Designing a small helical binder for glycolipid transfer protein

A tyrosine offers its broad aromatic ring from a helix of glycolipid transfer protein, our target. The site around it mixes nonpolar side chains with charged ones.

The target sequence is ALLAEHLLRPLPADKQIETGPFLEAVSHLPPFFDCLGSPVFTPIKADISGNITKIKAVYDTNPTKFRTLQNILEVEKEMYGAEWPKVGATLALMWLKRGLRFIQVFLQSICDGERDENHPNLIRVNATKAYEMALKKYHGWIVQKIFQAALYAAPYKSDFLKALSKGQNVTEEECLEKVRLFLVNYTATIDVIYEMYTRMNAELNYKV

The starting binder, an 80-residue design with two helices, is SKQAKRDEIEALRNEMVIISSLIGILQQLLSNDDNGDDHSAATRRVISMVRTAITVLRRVYLETERELRRVIAMDEAANQ

This is the structural model for those sequences.
């Protein structure tokens, strides 16, 4: 499937994530929102794409200086002083990781077979879990209501998995196995990014 | 069973109430922000998102209403 073609690298022993390869790998994720089949997801896709672009712009100014994601936070902390971490690529990555976590929890929930027993072909329960875990606390009530509308626009699970496979002639279980493969390094990478934000006291809790 | 059908009907009615309530909230937000062309780019984006959400919710409301009518009709036919 689309995801299995762009696997993230395994974490190195020192858990330092190289910026360039990371951005390249995650740049293939915004099309995931096209698989949801509704214009309500376009702003979410644009937000993730925009944050990737902002981080790339910073990285491109000095790829050596910004070689790893931790380098980005360290350098910007010194550069911006008191405004940090609500600035630059640090802020962009802060929001990007939450979007990436949403995707991770959503796909993992589907792969784990979590479902509404009264509506087993809906993915509303999966998207709700992902939203609550990754995004809800950072959204004001208006944005939360927009997300509620998006839940009603979500495709049937079977249609979503078909779209994710881009018409490849694979069974749903074959599609899910490819998603499980993708999730291995993807989840590990996101976990390290979250741990880094906690360790460096870079996480903010303001709402949008 | 008769009780299962009543539960399904009530669940569909409850969903329609929730959808209608959400539409009303979003429509009220648009009415409160009706200041013409002076909006910032960020504000215009939020307004567009709200309008899109309302459009989607209206479609889902109609689909839910059709399903409700179908279930009621099936229940009435079974009781003939």
């Amino acid at each position: 499937a689309l995801l299995a073609e762009h696997l993230l690298r395994p974490l190195p022993a020192d858990k330092q994530i190289e910026t360039g390869p990371f951005l390249e790998a995650v740049s293939h994720l915004p099309p995931f929102f096209d698989c949801l089949g509704s214009p309500v997801f376009t702003p979410i896709k644009a937000d993730i794409s925009g944050n990737i672009t902002k981080i790339k712009a910073v990285y491109d100014t000095n790829p050596t200086k910004f070689r790893t994601l931790q380098n980005i936070l360290e350098v910007e902390k010194e550069m911006y002083g008191a405004e940090w971490p609500k600035v630059g690529a640090t802020l962009a990555l802060m929001w990007l990781k939450r979007g990436l976590r949403f995707i991770q929890v959503f796909l993992q929930s589907i792969c784990d077979g979590e479902r509404d027993e009264n509506h087993p072909n809906l993915i509303r329960v999966n998207a709700t879990k992902a939203y609550e875990m990754a995004l809800k606390k950072y959204h004001g009530w208006i944005v939360q209501k927009i997300f509620q509308a998006a839940l009603y626009a979500a495709p049937y699970k079977s249609d979503f998995l078909k779209a994710l496979s881009k018409g490849q002639n694979v069974t749903e279980e074959e599609c899910l196995e490819k998603v499980r493969l993708f999730l291995v390094n993807y989840t590990a990478t996101i976990d390290v990014i979250y741990e880094m934000y906690t360790r460096m006291n870079a996480e903010l809790n303001y709402k949008v | 069973s008769k009780q299962a059908k009543r539960d399904e009907i009530e669940a569909l009615r409850n969903e329609m109430v929730i959808i209608s309530s959400l539409i009303g909230i979003l429509q009220q937000l648009l009415s409160n922000d009706d200041n013409g062309d002076d909006h910032s780019a960020a504000t215009r984006r939020v307004i567009s998102m709200v309008r899109t959400a309302i459009t989607v919710l209206r479609r889902v409301y109609l689909e839910t209403e059709r399903e409700l009518r179908r279930v009621i009709a099936m229940d009435e036919a079974a009781n003939q």

Every structure and outcome here is computed, and none comes from a binding measurement. Each variant is compared with the baseline, the best design so far. Mutations are always in the binder, and target residues are identified as such.

Does V46L improve predicted binding to the target? Yes. The starting design has no reliably modelled position on the target, whereas this variant settles with L46, on the second helix, against target I142. Leucine is one carbon larger than valine, and its extra reach probably helps it meet this nonpolar patch. V46L becomes the baseline.

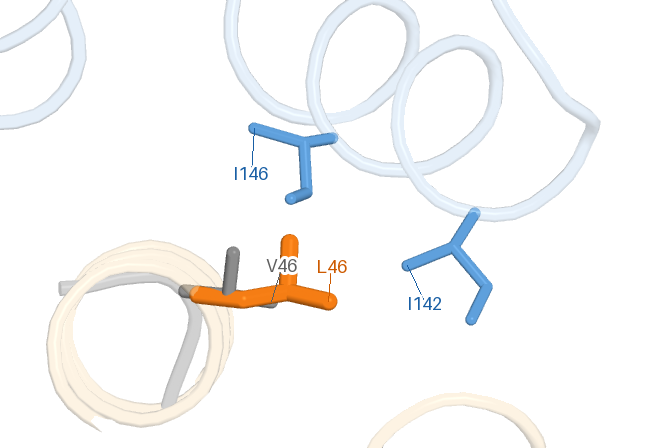
V46L is shown beside target I142 and I146, with the old side chain gray, the new one orange and target residues blue. In every panel, a dashed line is a polar contact in that particular model; the text follows the consensus of the predictions, so the two can differ.

True or false: the I18G/L29D/H39R variant is predicted to bind less tightly than the baseline? False; binding comes out roughly equal. On the first helix, G18 gives up most of isoleucine's contact with target Y152. D29 stays against target W141 but trades target I142 for a salt bridge to target K145. Loop position 39 makes no lasting contact either way. Gains and losses may cancel, and the baseline stays.

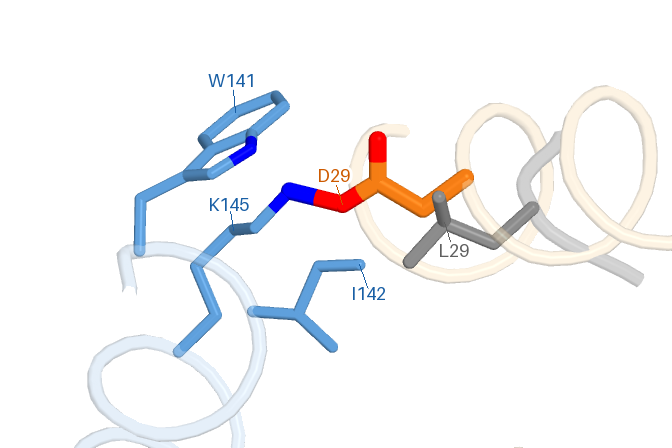
L29D is shown with target W141, I142 and K145.

Can you say whether the binder is expected to attach better after I19K/L46F/M49R? No, it attaches far less well in the model. In the baseline, I19 rests on target Y152, L46 on target I142, and M49 on target P43 and I146. The variant has no dependable placement. Two charges and a bulky ring plausibly disrupt these nonpolar contacts, though their separate effects are unknown.

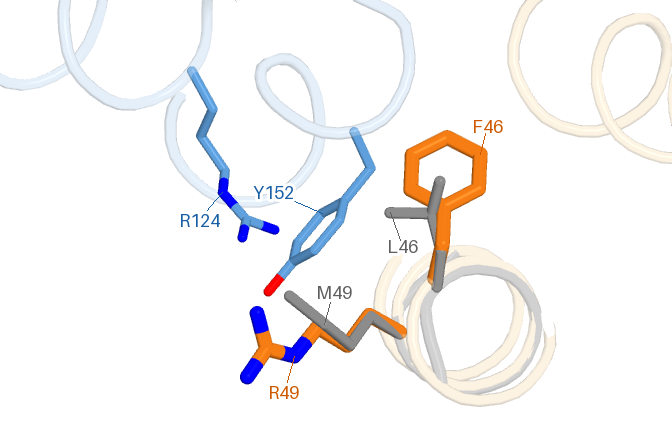
M49R and L46F are shown with target R124 and Y152, the old binder laid onto the new pose.

Does V50L weaken or strengthen predicted binding? It weakens it. Both side chains lie against target I146 from the second helix, while elsewhere V56 leaves target A153 and several first-helix contacts rearrange. The larger leucine may nudge the helices out of a better fit, so valine stays.

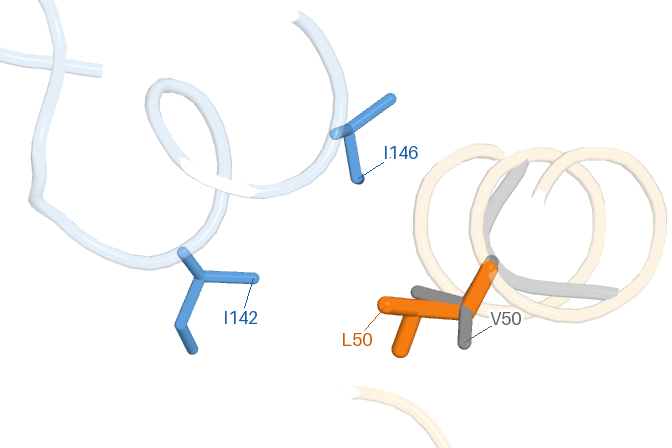
V50L is shown with target I142 and I146.

Which way does computed affinity move with N32D? Probably downward. Neither residue at this first-helix position holds a contact with the target. Elsewhere, E15 gains a hydrogen bond to target H119, and L22 moves from target K145 to target Y152. These changes offer no clear explanation, and the mutation is dropped.

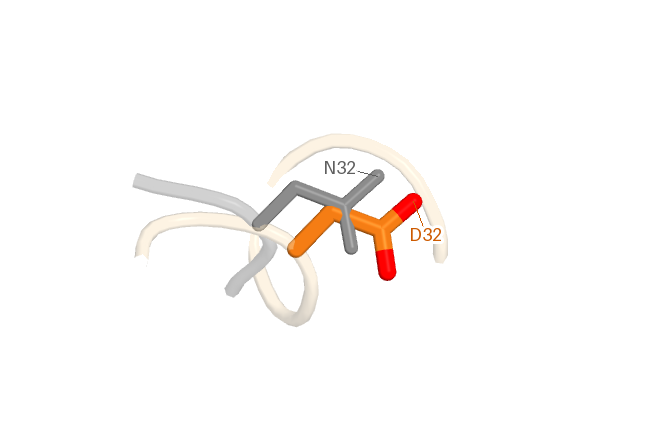
N32D is shown, with no target residue near enough to draw.

Does R69N improve modelled binding? No, it is roughly neutral. Position 69, on the second helix, engages the target neither before nor after, which may be why it tolerates losing its charge despite a few contact changes elsewhere. The baseline keeps arginine.

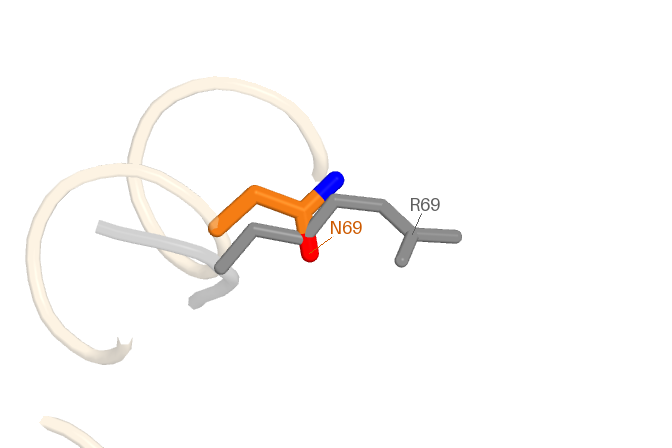
R69N is shown, with no target residue close enough to include.

True or false: N14G/R45K/T52I lowers predicted affinity? True, and the binder's placement becomes uncertain. Beforehand, T52 sits against target P39 and V40, R45 grazes target P43 and D47, and N14 has no regular partner. Glycine may loosen the first helix, or the two second-helix replacements may fit poorly; this variant cannot tell us which.

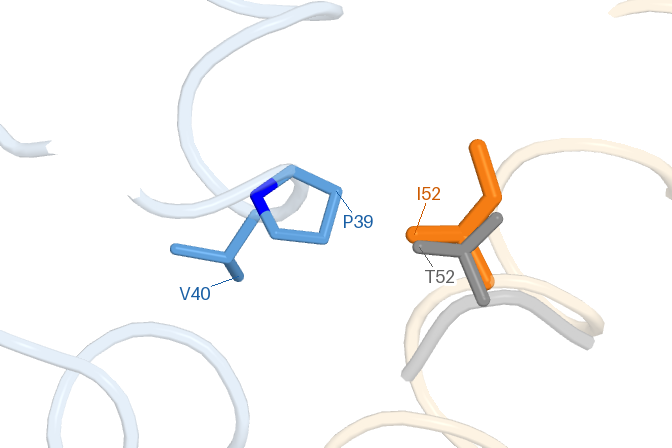
T52I is shown with target P39 and V40.

Would you expect the binder to attach better after Q27E/L29D/D34E? No, predicted attachment is far worse, and no clear bound arrangement emerges. Of these first-helix residues, only L29 holds the target in the baseline, at target W141 and I142. Since L29D appeared earlier in a neutral variant, the accumulated negative charge is a likelier cause than that mutation alone.

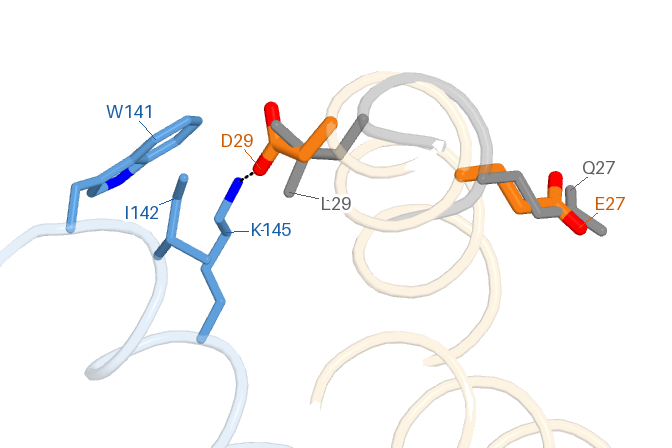
L29D and Q27E are shown with target W141, I142 and K145.

Does L26Q/V50S/V56Y weaken or strengthen computed binding? It weakens it greatly, leaving no trustworthy pose. In the baseline, L26 brushes target K145, V50 meets target I146, and V56 fits against target V40 and A153. Polar replacements probably sacrifice nonpolar packing, and tyrosine may be too big for valine's space. The baseline still carries only V46L.

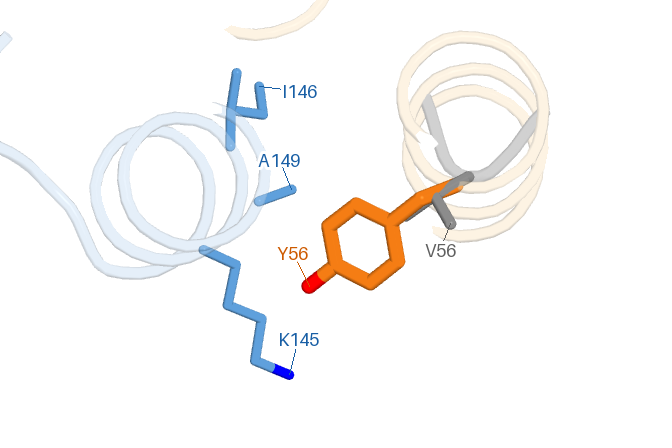
V56Y is shown with target K145, I146 and A149, the old binder overlaid on the new pose.

In which direction does predicted affinity move with K5L/I18G/L29D? Upward. None of the new first-helix residues keeps a steady hold on the target, so I18's contact with target Y152 and L29's with target W141 and I142 disappear. The binder shifts: E8 replaces E15 as the salt-bridge partner of target R124, and E8 and A11 meet target Y152 as I19 leaves it. The contacts do not readily explain why this combination outperforms I18G/L29D/H39R. All three mutations join the baseline.

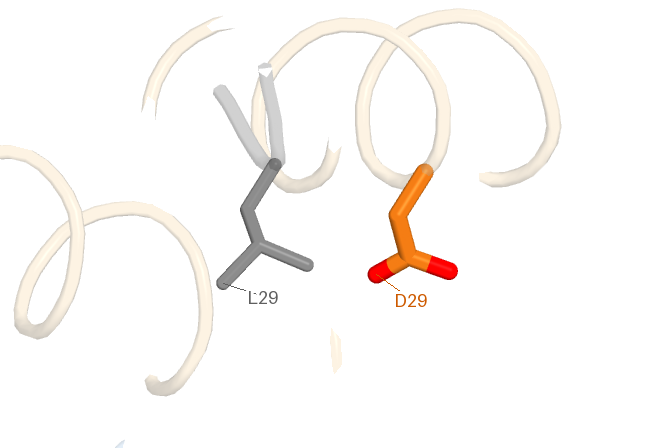
L29D is shown with the old binder laid onto the new pose and no target residue near enough to draw.

Does A11W/I25E/D33L improve predicted binding? Yes, by a large margin. Where A11 touched target Y152, W11 lies against target H119 and L122. Position 25 goes from skimming target W141 to forming a salt bridge with target K145, and L33 reaches target I142, where aspartate had no stable contact. The pose shifts again, returning E15 to target R124 and I19 to target Y152, while E8 hydrogen-bonds to target H119. Added nonpolar surface and matched charge along the first helix could each contribute, and the three mutations are carried forward together.

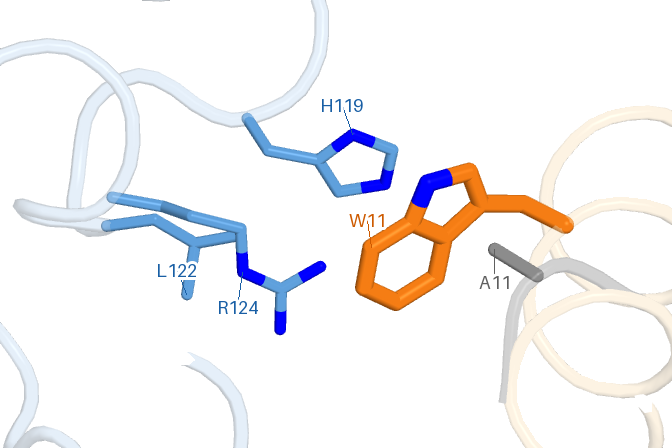
A11W is shown with target H119, L122 and R124, the old binder superimposed on the new pose.

True or false: the E15D variant is modelled as binding less tightly than this baseline? False; the two are about equal. The shorter acid keeps both the salt bridge to target R124 and the contact with target Y152, suggesting that either length serves at this first-helix position. E15 stays.

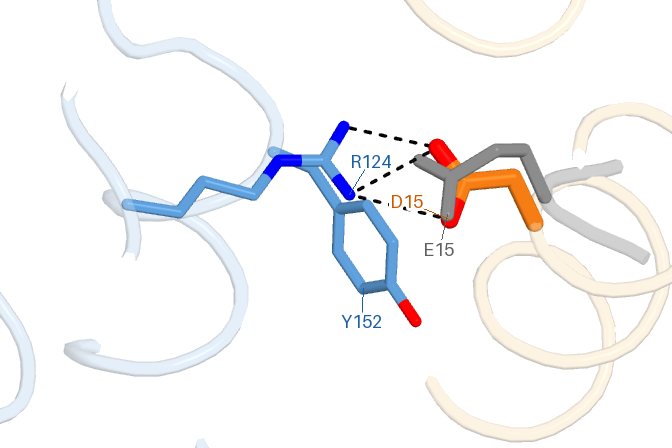
E15D is shown with target R124 and Y152.

Can you tell whether E15D/A53L/L57I gives better predicted attachment? No, it gives far worse attachment. On the second helix, A53 only grazes target V40, I146 and A149, whereas L53 presses on target K145 and I146. I57 keeps target A149 but loses target Y152. D15 retains its partners, yet the binder shifts, and E8 exchanges target H119 for target Y156. Because E15D alone is neutral, suspicion falls on the other two, perhaps through crowding at 53 or altered shape at 57.

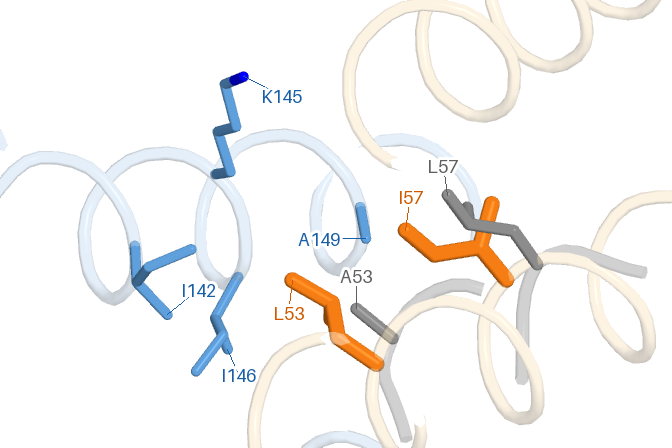
A53L and L57I are shown with target I142, K145, I146 and A149, the old binder laid onto the new pose.

Does W11F/S21T/L22V weaken or strengthen expected binding? It weakens it slightly. F11 keeps target H119 but loses target L122. V22 only skims target K145, Q148 and Y152, where leucine nestled against those three and target A149. Position 21 stays out of steady contact, and E25 loses its salt bridge to target K145. The smaller side chains at 11 and 22 probably leave the first helix less snug against the target.

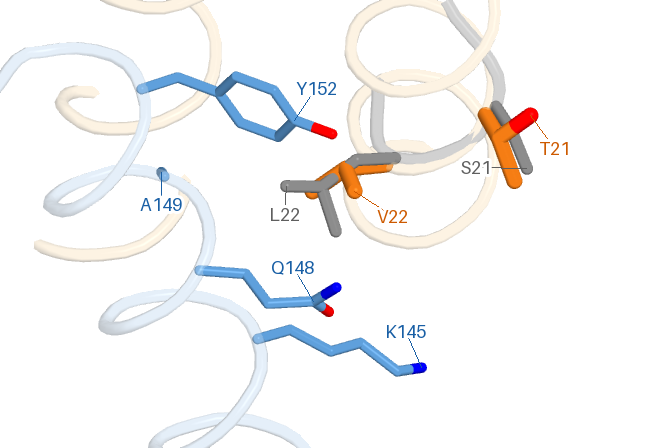
L22V and S21T are shown with target K145, Q148, A149 and Y152.

The best design overall combines V46L, K5L/I18G/L29D and A11W/I25E/D33L. Its interface is confidently modelled, and it is predicted to bind far better than the start.

Its sequence is SKQALRDEIEWLRNEMVGISSLIGELQQDLSNLDNGDDHSAATRRLISMVRTAITVLRRVYLETERELRRVIAMDEAANQ

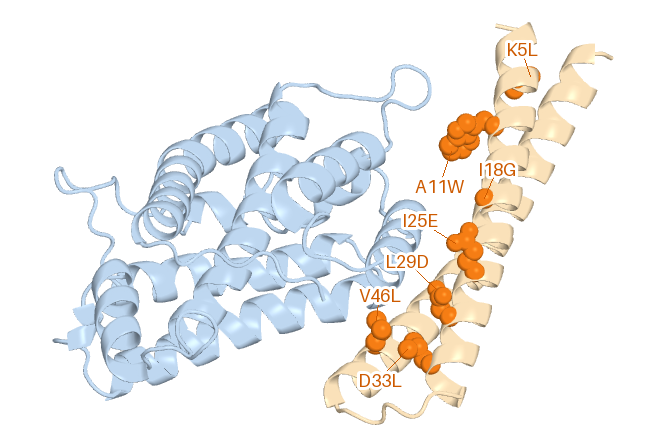
The whole final complex is shown with the target pale blue, the binder pale orange and side chains that differ from the start as orange spheres.

For this target, the predictions favor a nonpolar core spread across both binder helices. L33, L46, M49 and V50 cover target I142 and I146, while I19, L22, L57 and V60 surround target Y152, and T52 and V56 meet target P39. A large aromatic at binder position 11 spans target H119 and L122.

Around that core they favor complementary polar groups: either acid at 15 for target R124, acids at 25 and 29 for target K145, E8 for target H119, and R45 for target D47. They disfavor leucine in place of valine at 50. Judging from combined mutations only, they also disfavor charged or polar replacements in the core, extra bulk at 53 or 56, and smaller side chains at 11 and 22.